# Design review: a nanobody against zebrafish NUDT18

The target is the 8-oxo-dGDP phosphatase NUDT18 from Danio rerio, a member of the Nudix hydrolase family. The site consists mostly of loops, with some strand residues and a helical aspartate. It is rich in arginine and lysine, interspersed with hydrophobic side chains.

Target sequence: MDSQSSILEENLEKILRGEGLEFDSVAEQVDPVTLRKNVCYIVGAVIFNSKEEVLMVQEAKRECYGRWYLPAGRMEECESILEALQREVREEAGIDCQPITLLLVQEQGPRWVRFIFLAEETGGSLKTTAEADDESLQAHWWDRKSPLPLRAHDILSLIDAGLKYRRNPWFPVTQPVDFPCHVVCQRLFLTFISSRADADDRLWLLMSNNNTSHHPRLPIVVSFRTYISKAVSKLIEDCMPSSYISVHIRGILGVQHNGRIPGKTDGICFNTLVLLENTEEGAEIGSPPSLETDCYRWQEVTNQGLKAKIIERIKDGSVLPFQSL

Starting nanobody (VHH) sequence: QVQLQESGGGLVQAGGSLRLSCTTSGRTFSSYAFSWFRQAPGEEREFVGAISWSGGSTDYADSVKGRFTISRDNAKNTFYLQMNSLKTEDTAVYYCAAGSSPDYLAEYWDELTVYDYWGQGTQVTVSS

This is the structural model for those sequences.
């Protein structure tokens, strides 16, 4: 057994389980991002009680005064994503919570990212009007049916995502893991499946040819001034010139961040699952697309157990979705 | 691609008023936010206020609330900053900016990261 193959397979298993990998130094010529200077991260919570009522907070801001929304707010310096979530829920609603899973990642503008969590109440007590402050006026459980003046209706789809997860959870859960990253980027779990009439499907992964690395590594794409989906599409256009390939971003397998050193570890790495399909009618699909560069190569996944796990994740669609707003 | 051009800057005495304009060209979207920022020498760019494409949602920095008003004239592809009761502290280069952000995200319009397009800036000087 090749020791480099065993290391790759261990790393792929970690990513599939929602664990992280140490972030390699791939950001030559790219400055670290800094929270509140060139990135803005938002956390929001969907929390249900035993009656399936959802936790809502009444806004104190003048522009939306008295209107209702999910608990949500900006991540602060030196916080993890989970710490920011628990702080925001406590400040706005008076409730202690335990995150269950990410439900959705949203992005808007350059490097604005919102993390929506399903979480459960573990303590505290609802904020009352006597405790009103600049964060919120009060908090209530909403039955999702009674009239309530909402700040915005975007939260209805977020609440529905929480309900759908409760009916059909995916495993492993998707939570941010404590690994530093200095840029906003994606580690690509980029797959191609080839089919043969009389044999099992073959699975290929795109691997990076890094001159400084002794081990195969997944490609990393830095999301500088562009959306997550556009960064993936650009990589494919740059290295695979044929236009008969369909790109399917299946979702996010994991999120890496720790935020401990402002201006140095304020980045995020998304582990993104991508499927390429050949759309050319009648073409034999025995081999992955040709590469126009030496920067990457195709690696076949020959471990049958690992291949089966990856194909199941692609087919099942049990991955964290993302949305460009 | 959106292009922005400020006008209306100049010298004004404290207590006075000034109106800045920002003319937009290129493709505009109903989900865009439009804003004013300002920058004094040696300081970071500071949020002043923002308005939705439709004009229905606005947000202001605390330091200017009640004194400054943002408005939009979609027929002229222009948005404005009406500055009243000016103080010497308002002296800065004023920049207009635009970015994709729907009005339900107005809470976040004070972040520089929202805005993809920026004007060249116009100087406002408030003398005592």

Numbering is sequential along each chain and follows no antibody scheme. All mutations are in the nanobody. Every structure is modeled, and every binding verdict is a prediction drawn from those models, with nothing measured.

## 1. S101->T/A106->Y/V114->S

The CDR3 combination S101->T/A106->Y/V114->S is predicted to be neutral. Neither this candidate nor the starting nanobody docks reliably, so no contacts can explain the result. The start remains the working design.

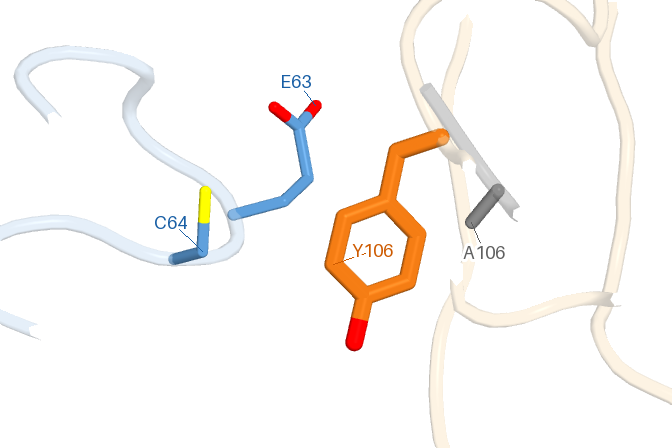
A106->Y near target E63 and C64, with the old side chain gray, the new one orange and target residues blue. Dashes in these pictures mark polar contacts in a single prediction; some don't hold up in repeat predictions, and the text doesn't count them.

## 2. P102->S/T113->E

P102->S/T113->E is also predicted to be neutral. It removes a backbone restraint and adds a negative charge to CDR3. An acid might seem suited to this basic site, but placement stays uncertain, and neither mutation is kept.

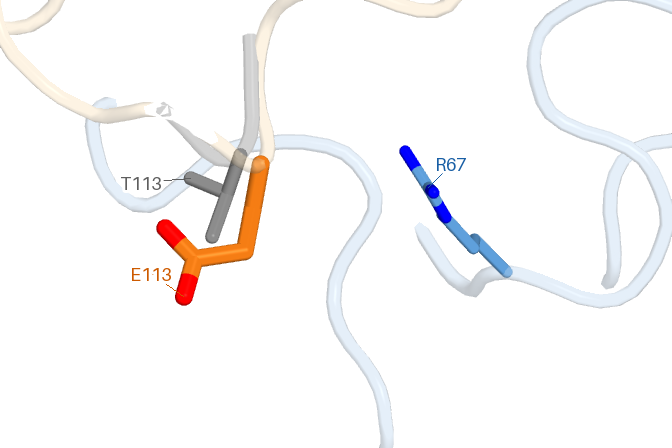
T113->E near target R67, with the old binder overlaid on the new pose.

## 3. A106->S/Y108->F/V114->M

For A106->S/Y108->F/V114->M, the computed effect is neutral. CDR3 gains a hydroxyl at 106, loses one at 108 and carries a longer, flexible side chain at 114, yet no dependable binding mode emerges. The working design is unchanged.

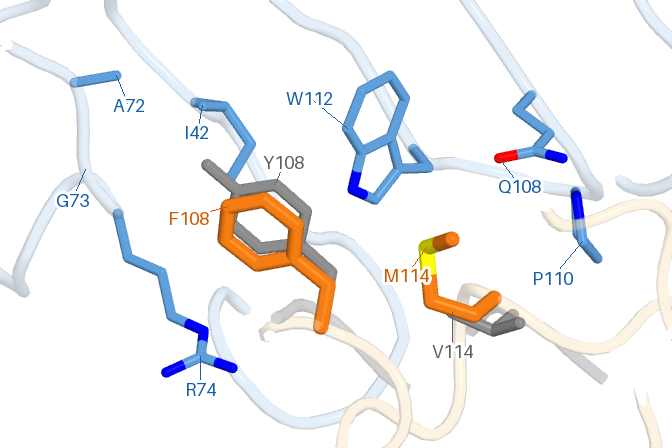
Y108->F and V114->M among target I42, A72, G73, R74, Q108, P110 and W112.

## 4. A106->S/V114->L

A106->S/V114->L is computed to be slightly favorable and becomes the working design. Leucine reaches farther than valine and may offer more hydrophobic contact. Docking is still unresolved, however, and neither mutation can be credited alone.

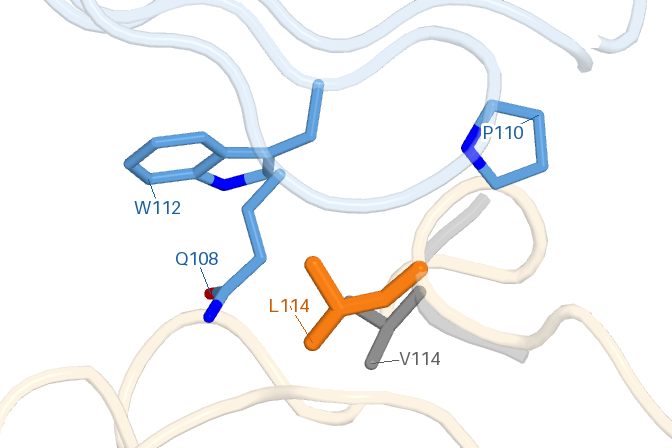
V114->L beside target Q108, P110 and W112.

## 5. L114->S

On its own, L114->S is predicted to be deleterious, so leucine stays. The result suggests that this position prefers a sizable nonpolar side chain to a small polar one, though neither model supplies trustworthy contacts.

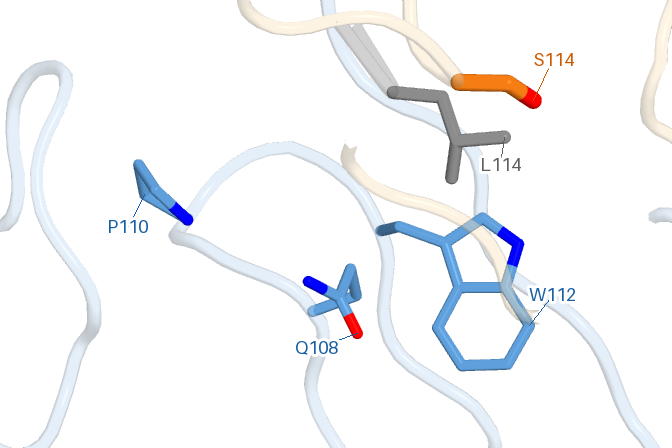
L114->S beside target Q108, P110 and W112.

## 6. Y104->E/T113->D

Y104->E/T113->D is computed to be unfavorable and is dropped. It removes an aromatic ring and makes CDR3 more acidic. Without reliable docking the cause is unknown, but negative charge alone appears insufficient for this basic surface.

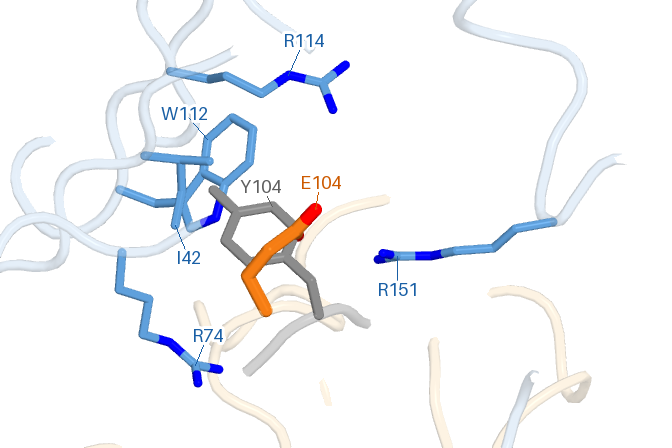
Y104->E among target I42, R74, W112, R114 and R151, with the old binder overlaid on the new pose.

## 7. S101->T/L112->Y/L114->S

The prediction for S101->T/L112->Y/L114->S is deleterious, and the working design stands. The serine at 114, already unfavorable alone, may be responsible. The nanobody's orientation remains uncertain, as do the effects of the other mutations.

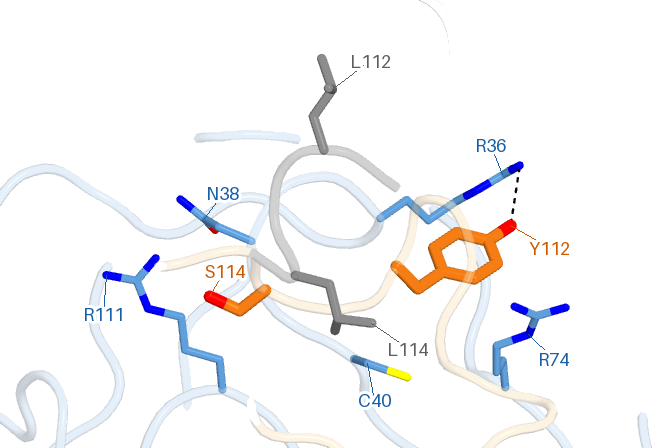
L112->Y and L114->S with target R36, N38, C40, R74 and R111, the old binder overlaid on the new pose.

## 8. S101->L

S101->L is computed to be unfavorable, so serine is retained. Either the added bulk or the lost hydroxyl could carry the cost; the models are too uncertain to say which.

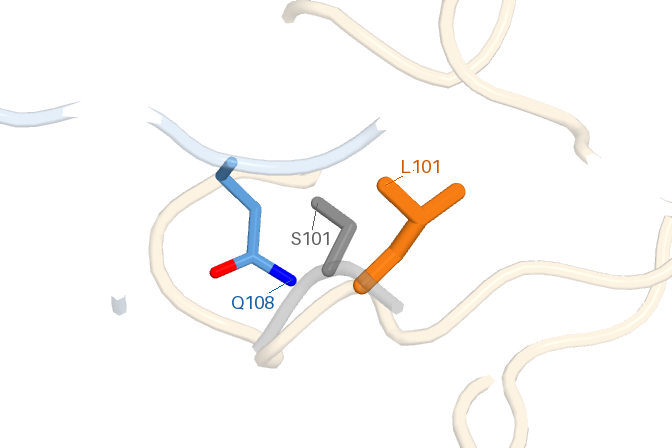
S101->L next to target Q108.

## 9. K65->E/T113->V

K65->E/T113->V is predicted to be strongly beneficial and becomes the working design. The nanobody now adopts a credible binding mode, with CDR3 residue V113 resting against target N38 and V39. Valine keeps threonine's branched shape but replaces its hydroxyl with a methyl, which plausibly suits the nonpolar surface of target V39.

Framework residue E65 makes no persistent target contact in this model, although the charge reversal could ease the approach to a basic site. Because the mutations arrive together, their contributions cannot be separated.

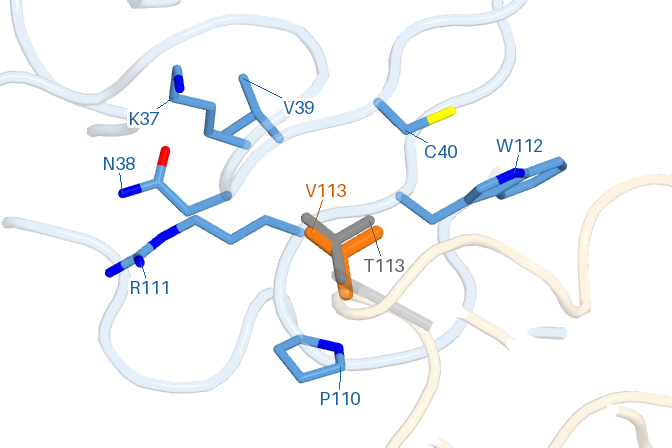
T113->V among target K37, N38, V39, C40, P110, R111 and W112.

## 10. E107->Y

E107->Y is computed to be favorable and is carried forward. The old CDR3 glutamate forms salt bridges with target K61 and R151 and a backbone hydrogen bond with R74, but it also lies near the target's acidic E59. Tyrosine instead lies against target K61, C64 and R151. Relief of charge repulsion, together with ring packing, may outweigh the lost salt bridges.

Elsewhere, binder D62 gains a salt bridge with target R62, and a hydrogen bond to target Q108 passes from binder S100 to S101. Binder Y104 and L105 lose contact with target A152 and W112, respectively.

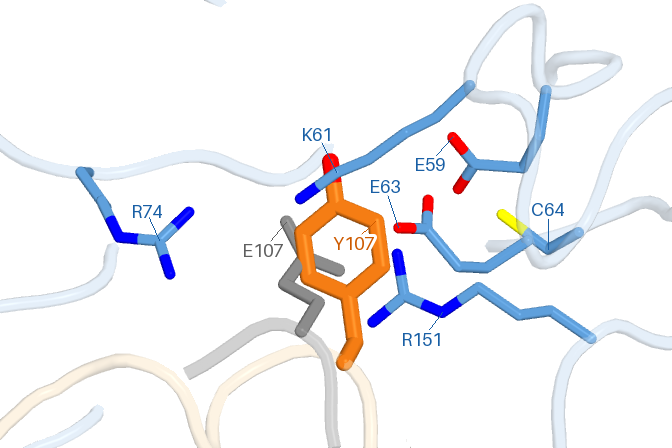
E107->Y among target E59, K61, E63, C64, R74 and R151.

## 11. Y107->Q

Y107->Q is predicted to be strongly deleterious, and tyrosine stays. Glutamine touches target R151 and hydrogen bonds to it, but gives up the packing against K61 and C64. The working design's salt bridge from binder E65 to target R62 also disappears, and the hydrogen bond to target Q108 returns from binder S101 to S100.

Since glutamine is also uncharged, removing the acid is unlikely to explain tyrosine's advantage alone. The broad aromatic surface probably matters.

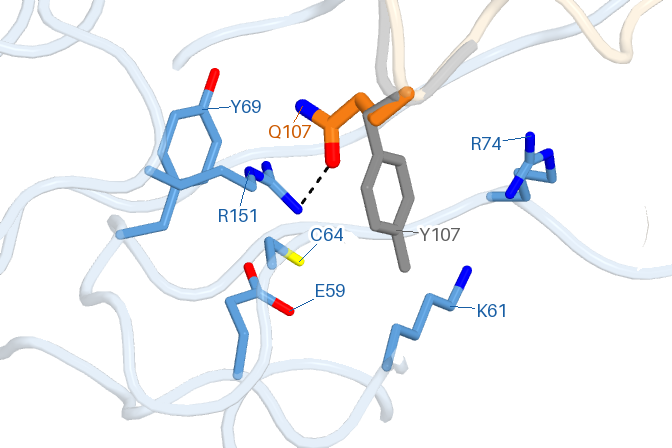
Y107->Q among target E59, K61, C64, Y69, R74 and R151.

## 12. Y104->W/V113->I/L114->S

Together, Y104->W/V113->I/L114->S is computed to be strongly unfavorable and is discarded. In the working design, Y104 touches target D154, V113 nestles among target N38, V39, R111 and W112, and L114 meets target Q108 and W112. The candidate no longer docks reliably. Loss of the leucine's packing is a plausible cause, given candidate 5, but this comparison does not isolate it.

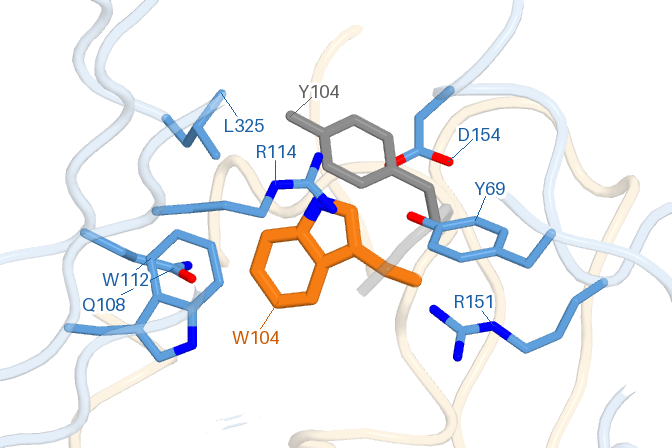
Y104->W with target Y69, Q108, W112, R114, R151, D154 and L325, the old binder overlaid on the new pose.

## 13. V113->I

The single mutation V113->I is predicted to be deleterious, so valine is kept. Isoleucine preserves valine's contacts, reaches target C40 and adds a backbone hydrogen bond with target R111. Binder L105 gains contact with target W112 and binder Y107 gains a backbone hydrogen bond with target K61, while binder S101 loses its hydrogen bond to target Q108.

These mostly added contacts do not readily explain the outcome. The larger side chain may nudge CDR3 into a less comfortable fit.

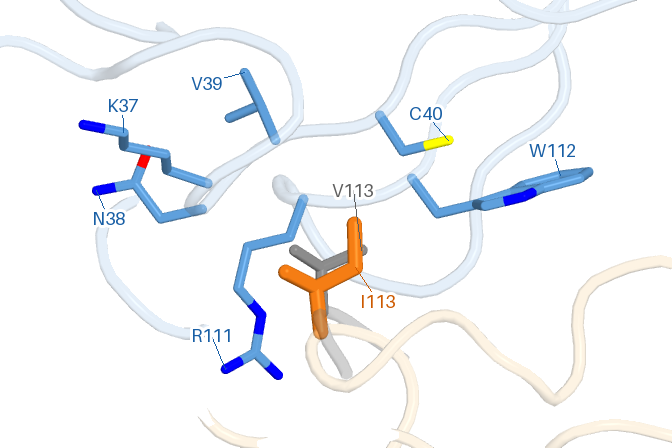
V113->I among target K37, N38, V39, C40, R111 and W112.

## 14. Y104->W/V113->I

Y104->W/V113->I is predicted to be roughly neutral and is not adopted. Tryptophan retains the contact with target D154, extends to target I42, R114 and L325, and makes a backbone hydrogen bond with R151. Binder I113 sits as in candidate 13. Binder D59 gains a salt bridge with target K61, but binder E65 loses its bridge to target R62, and binder S101 and L105 lose interactions with target Q108.

Comparison with candidate 13 suggests that tryptophan offsets the isoleucine penalty. Candidate 12 differs from this one only by L114->S, which ties its large predicted loss to that mutation in this background.

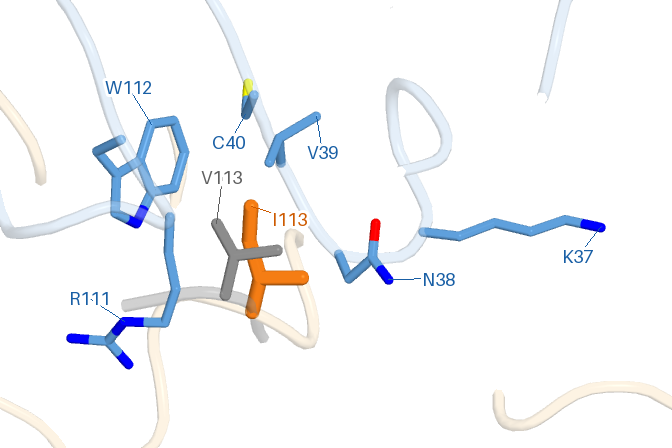
V113->I in the double mutant, with target K37, N38, V39, C40, R111 and W112.

## Final design and what the predictions favor

The best design is candidate 10, carrying K65->E/A106->S/E107->Y/T113->V/V114->L. It is predicted to bind far better than the start, with moderate confidence in the modeled interface.

Final sequence: QVQLQESGGGLVQAGGSLRLSCTTSGRTFSSYAFSWFRQAPGEEREFVGAISWSGGSTDYADSVEGRFTISRDNAKNTFYLQMNSLKTEDTAVYYCAAGSSPDYLSYYWDELVLYDYWGQGTQVTVSS

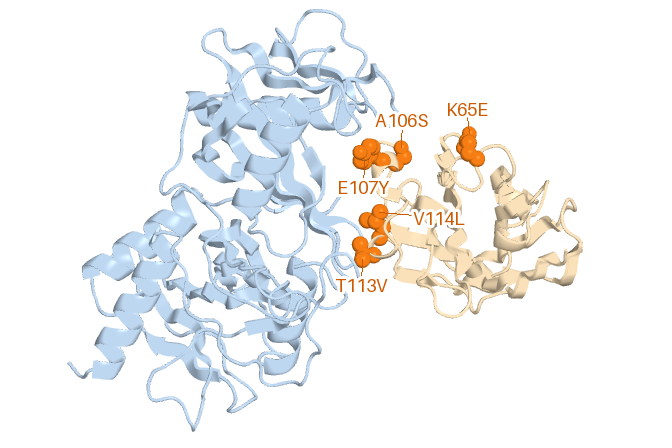
The final complex, with the target pale blue, the binder pale orange and side chains that differ from the start as orange spheres.

The predictions favor an interface carried mainly by CDR3. They prefer tyrosine at 107 against target K61, C64 and R151, a compact valine at 113 against target N38, V39, R111 and W112, and leucine at 114 against target Q108 and W112. Position 104 accommodates a large aromatic, though tryptophan is untested alongside V113. Serine at 101 offers a hydrogen bond to target Q108, while the contribution of binder S106 is unresolved.

Other support is inferred from the model alone. Binder Y108 lies against target I42, R74 and W112. Acids have specific partners: binder D110 and E111 pair with target R74, and framework D62 and E65 pair with target R62.

The predictions argue against serine at 114, glutamine or glutamate at 107, leucine at 101, isoleucine alone at 113, and acids introduced together at 104 and 113. Overall, they favor closely fitted aromatic and aliphatic side chains in CDR3, with negative charge placed where it meets the target's arginines.